Researcher: The surface this antibody Fv covers on a DUF4019 domain-containing protein consists of several strands, adjoining loops and part of a helix.

Target: MTKRLFAILLLLLVTHAVHADDSEILQKVESSARSWLEFVDRGQYQESWENSSPLLRTKIPEAVWIKSLTTLRSSRGAINTRFIATAGATKSLSGFPDGDYVVLQFYTTFTGKGLILETVTLVKAADESWQVCDYVIK

Starting Fv: VH: EVQLVQSGAELKKPGESLKISCKASGYNFLRSHVVWVRQMPGEGLEWMGSIFPQISKTRYSLSFEGRVTFSVDKSTTTAYLQWSSLKVSDSAIYYCARREISVLSRQVLDPWGQGTLVTVSS VL: DIVMTQSPSSLSASVGDRVTITCRASQSVNDWLNWYQQKPGKAPKVLIYAASSRASGIPSRFSGSGSGSHFTLTISSLQPEDFATYYCQENQPGSPGTFGQGTKVEIK

The two are predicted to dock like this:
């Protein structure tokens, strides 16, 4: 009788833990993205490369990265707002090896400037951290 | 309880304006999208567009751009769908639905409003 | 815009039958594909998200499979409450969220 009650309770605890993961994963990934974006916002483009995924660093040489970010960001000025707008997890992302990916999009404004859409792609590393592997502005 | 409650059925004439509502409750209105979906009589679901309430950013499908307007009132957590000049071809059921910002289990339209029947006839 | 094409447009089946509905995307949507059920006079209800994951409270007779541009919804043993119209929807981040044209499942 006690073994049945213990087994039912254990099963309920397992299913409850599985359902609790989504908002925790989103918070962790968004936090990682925002921490990395601080380098970009401050014009620390070398630091943004150094603190990115090996996928990004192997694909794009540091000097090319710095030039690209200078072109994308140098004229935009200070960040005013950045609101998360979309998120999506996938294991299979076109143009990347199979892995655990999250694509985030932010609506971002700069002081006195118009609205842009930033797309930040993150990959899960072996140590369970989320590392930026792609960044696009539109 | 997470809920979208739409305004009631409308009977209109061609050329009239109309604004229908979708009242949201039980969730963070500013961190979700409101999606509008049309269903013409006997037909399938058509994505009309969406609005992100945080910044009132709208997106319209090509079929609806310039023909409807989406808006929100943040203080009442209400989304609106509006026509300036109705046509008979606008006769349909119009749904609102929530798309939550999530990475895994909530990348769906859920919940849906009950629908608003709009009938336009001369 | 992505075009989502369902097949068949309609079918007749008996209680207990295995039913398969397919959905094709005009370009890859990875695994960002949802399935919805709609009964007459009701708003749609989510069945499957991320191509193969059942939404909360959905019976195990519903299953989804596929990735990229070709997807299937299977009902392993059709029940009386399953006579409805079924829609696929692409759900890519930043995409419009386009629906397929629907598949009506009718009692034979």

How do they meet?

Modeller: Binder residues carry HC or LC for heavy or light chain, and numbering is sequential along each chain. CDR-H3 reaches between the target's helix at D22 to L26 and its strand at F83 to T90. CDR-H2 covers target F83, Y107 and L115, while the light chain meets target A87 to T90, V103 and Q105. All structures and outcomes here are computed rather than measured, so real binding may differ.

Researcher: What happens with HC F52W, I101A and V103D plus LC P93E?

Modeller: A large predicted loss. In the parent, the best design so far, these positions make nonpolar contacts, with HC V103 against target I25, L26 and V102. Burying a charge there could be costly, but the variant has no reliable pose to show it.

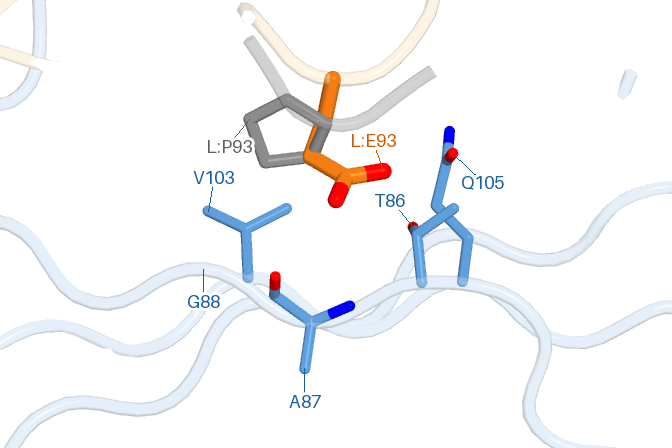
LC P93E overlaid on the parent's pose near target A87 and V103, with the old side chain gray, the new orange and the target blue. Each close-up shows one of several predicted models, with close polar atoms joined by dashes; the text goes by what most predictions agree on, which may be fewer bonds.

Researcher: And HC I55S, I101L, S102N and V103I?

Modeller: Predicted affinity is lower. The small HC S55 loses target Y107 and L115, and HC I103 lacks valine's backbone hydrogen bond to target A89. Those losses may outweigh a new bond from HC N102 to target D22.

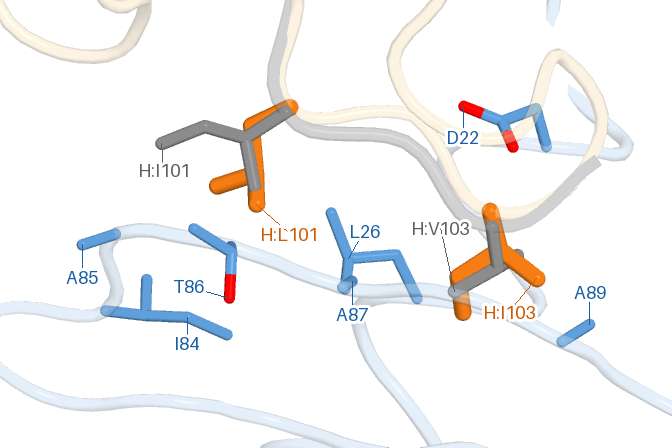
HC V103I and I101L beside target D22, L26 and A89.

Researcher: What about HC I101T, S102D and Q107R with LC P93F?

Modeller: That underperforms in silico. LC F93 covers more target and HC R107 bonds to target T86, but the smaller, polar HC T101 gives up target I84 and A85. HC V103 also loses its backbone bond to target D22.

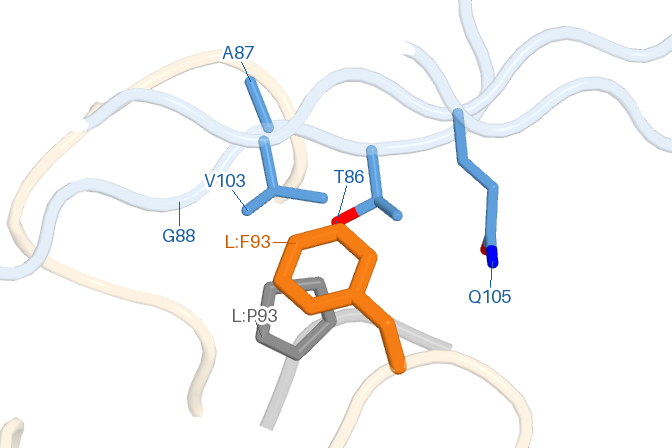
LC P93F with target T86, V103 and Q105.

Researcher: How do HC H33R, F52L and V103L with LC N30P fare?

Modeller: They are predicted to be strongly deleterious. The parent's HC H33 and F52 both rest on target A85, where a long, charged arginine might fit poorly. Without a dependable pose, the cause stays open.

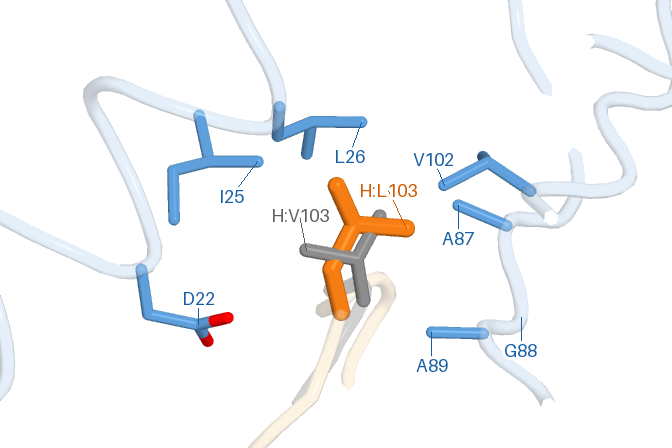
HC V103L among target I25, L26 and V102.

Researcher: Suppose we take HC Q54F, I101M and V103R with LC P93D.

Modeller: The predicted effect is negative. HC F54 and M101 keep the old contacts, but the pose shifts and HC R103 only grazes target D22, losing valine's packing and backbone bonds. Arginine probably suits that hydrophobic patch poorly.

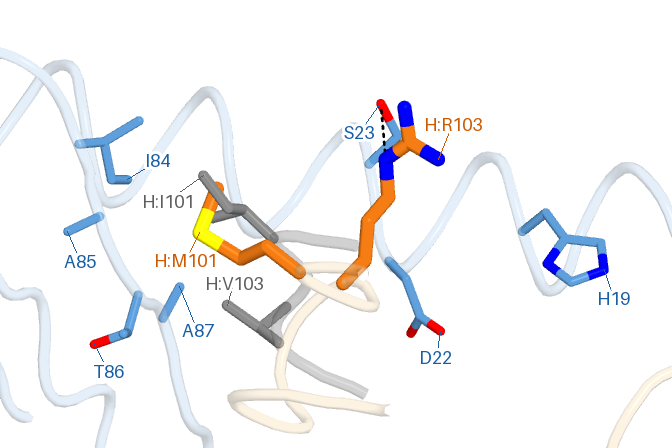
HC V103R and I101M near target D22 and I84 to A87.

Researcher: And HC I101W, S102N, V103Y and R106H?

Modeller: This round gives a predicted loss. HC Y103 retains only target L26, and both it and HC L104 lose their backbone bonds to target D22. The bulky rings may keep the loop from seating.

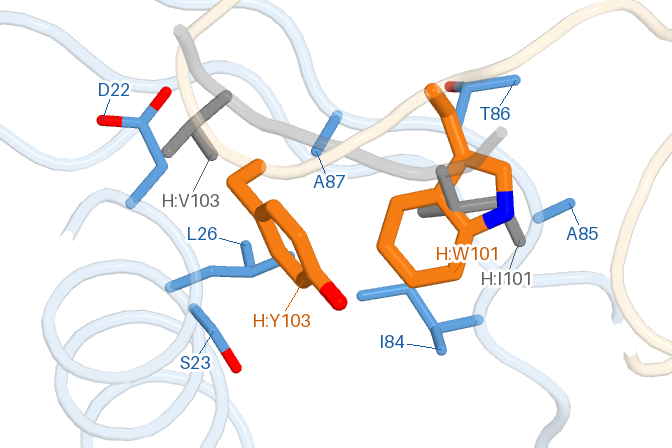
HC V103Y and I101W beside target D22, L26 and I84.

Researcher: What of HC H33I, I55W and I101L with LC P93Q?

Modeller: Predicted affinity is far lower. Isoleucine cannot reproduce the hydrogen bond from HC H33 to the backbone of target A85, but the variant's placement is too uncertain to assign blame.

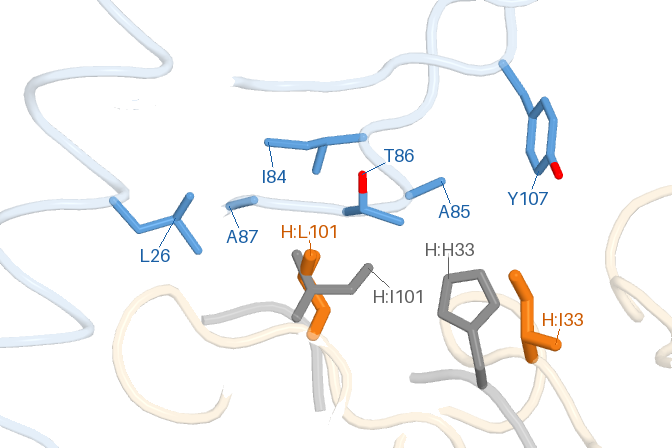
HC I101L and H33I near target A85 and Y107.

Researcher: Then HC I55L with LC N30L, D31H and P93Y?

Modeller: The set underperforms badly in silico. LC H31 loses aspartate's hydrogen bond to target T90, HC L55 leaves target L115, and LC Y93 trades target A87 for Q105. Several small disruptions may add up.

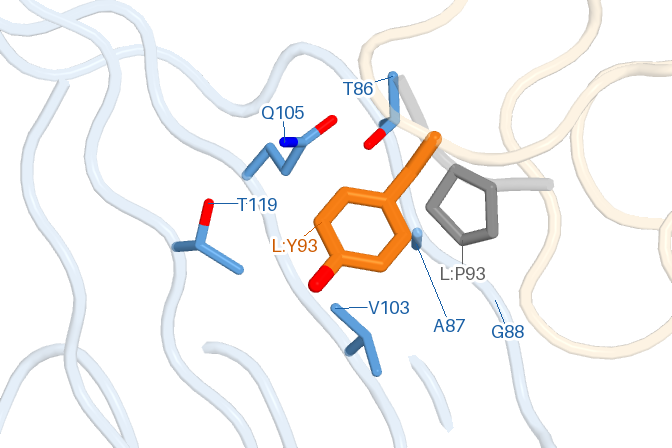
LC P93Y near target A87, V103 and Q105.

Researcher: What about HC Q54L, L104Y, S105Q and R106Q?

Modeller: A predicted gain, and this becomes the parent. HC Y104 keeps the backbone bond to target D22 while extending its packing to target I25 and A89. HC Q106 adds a hydrogen bond to the backbone of target A89, and HC L54 still touches target F83. HC Q105 loses serine's bonds to target D22, though HC S102 gains one, and the salt bridge from HC R31 to target E30 disappears. The broader ring and new polar contacts plausibly compensate, but no change is tested alone.

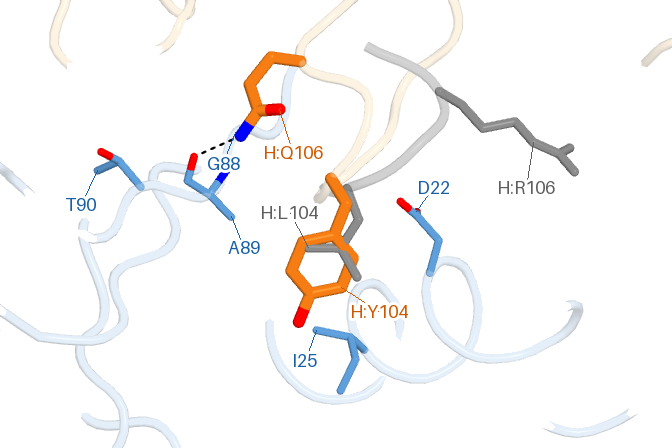
HC L104Y and R106Q with target D22, I25 and A89.

Researcher: From there, HC S102K and V103S with LC P93N and G94T?

Modeller: The predicted effect is strongly negative. No trustworthy pose emerges. In the parent, HC S102 bonds to target D22, and HC V103 supplies nonpolar packing that serine is unlikely to match.

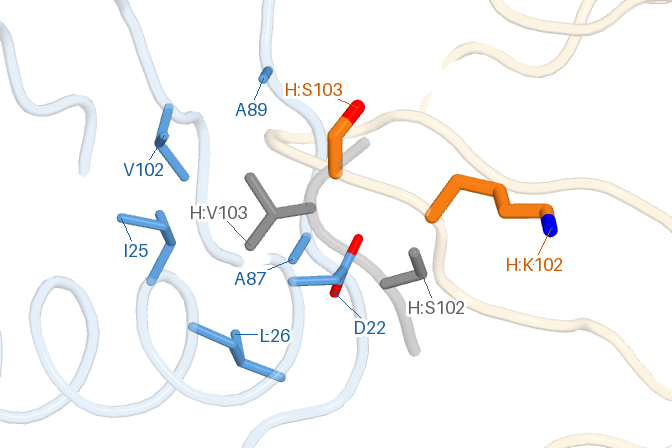
HC V103S and S102K overlaid on the parent's pose near target D22, I25 and L26.

Researcher: And HC R59E, S102Y and V103P with LC G94P?

Modeller: They bring a large predicted loss. Proline has no backbone NH to donate, which may explain why HC P103 loses bonding to target D22 and A89, and LC P94 to target Q105. HC E59 and Y102 do gain hydrogen bonds, to target Y107 and E30 respectively.

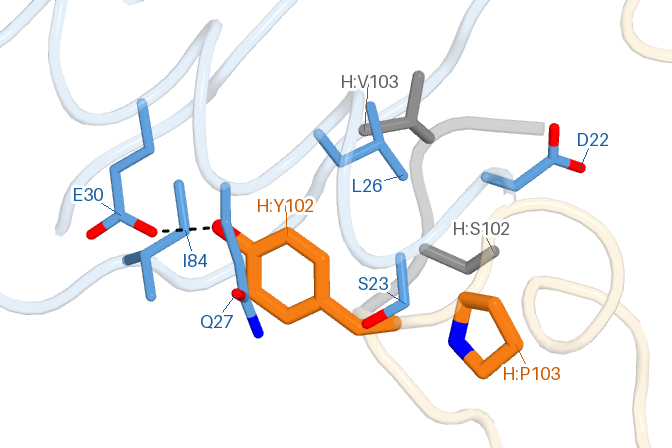
HC V103P and S102Y near target D22, L26 and E30, with the parent overlaid on the new pose.

Researcher: How about HC I55L, K57V, S102V and V103M?

Modeller: That combination is predicted to be deleterious. HC M103 preserves both backbone bonds, so the cost may lie elsewhere: HC V102 has no hydroxyl for target D22, and HC L55 loses target L115.

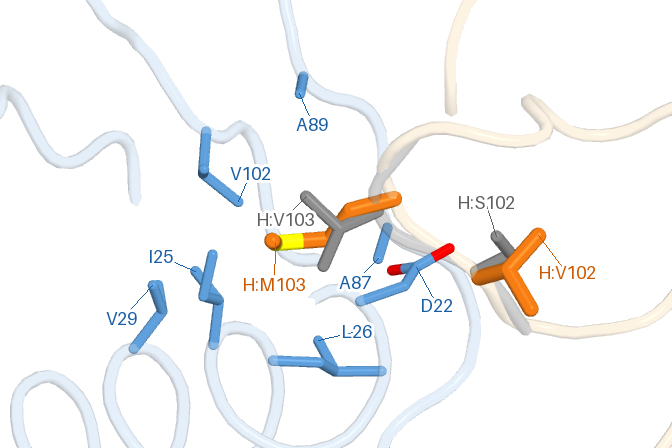
HC V103M and S102V among target D22, I25, L26 and A89.

Researcher: What follows from HC F52L, K57F and Q105N with LC P93N?

Modeller: Lower predicted affinity. The changed HC residues keep their contacts, while LC N93 exchanges proline's packing against target V103 and Q105 for a backbone bond to the latter. Losing that nonpolar cover may matter.

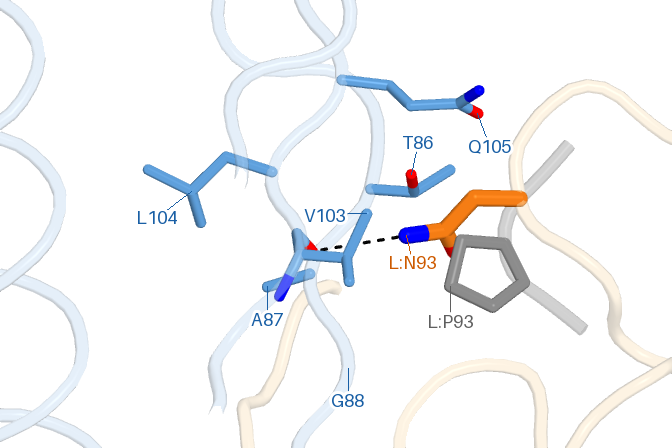
LC P93N beside target V103 and Q105.

Researcher: And HC K57H, R99Q and E100P with LC Q92L?

Modeller: This variant outperforms the parent in silico and replaces it. HC H57 lies against target Y107 and L115, as lysine does, and the other three positions make no consistent target contact before or after. HC H33 moves its hydrogen bond from target A85 to Y107, and HC I55 loses target L115. Both shifts also occur in losing rounds, so the contacts do not explain the gain. An effect on loop shape is possible.

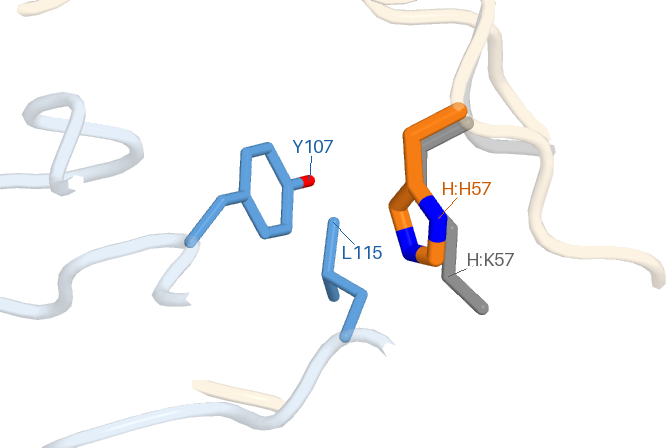
HC K57H with target Y107 and L115.

Researcher: Which design is best overall?

Modeller: The one carrying HC Q54L, K57H, R99Q, E100P, L104Y, S105Q and R106Q with LC Q92L. Its predicted affinity is higher than the starting design's, and its interface is confidently modelled.

Final Fv: VH: EVQLVQSGAELKKPGESLKISCKASGYNFLRSHVVWVRQMPGEGLEWMGSIFPLISHTRYSLSFEGRVTFSVDKSTTTAYLQWSSLKVSDSAIYYCARQPISVYQQQVLDPWGQGTLVTVSS VL: DIVMTQSPSSLSASVGDRVTITCRASQSVNDWLNWYQQKPGKAPKVLIYAASSRASGIPSRFSGSGSGSHFTLTISSLQPEDFATYYCQENLPGSPGTFGQGTKVEIK

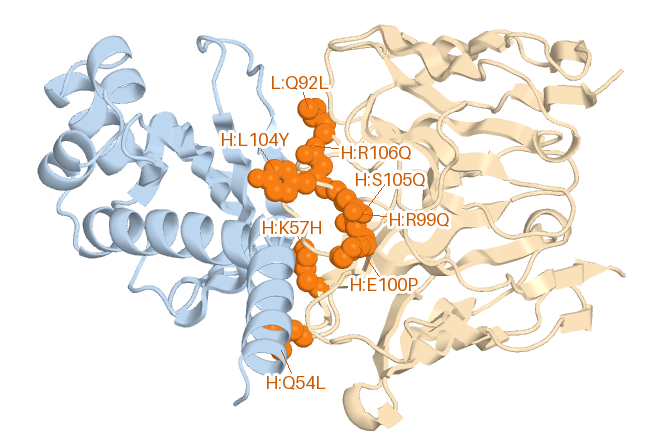
The final complex, with the target pale blue, the binder pale orange and side chains that differ from the start as orange spheres.

Researcher: What does this target want from a binder?

Modeller: The predictions favor a CDR-H3 that hydrogen-bonds to target D22 and the backbone of target A89. They favor branched, nonpolar HC I101 on the strand and HC V103 against the helix, alongside small, polar HC S102, aromatic HC Y104 and the amide of HC Q106. Around that core, HC H33, F52, L54, I55 and H57 offer rings and aliphatic groups to target F83, Y107 and L115. LC D31, W32 and G94 supply hydrogen bonds, and compact LC P93 covers target V103.

They disfavor charge, aromatic bulk or proline in place of HC V103. Every round replacing HC I55, I101, V103 or LC P93 underperforms, even with similar residues, although grouped changes leave each position's share uncertain.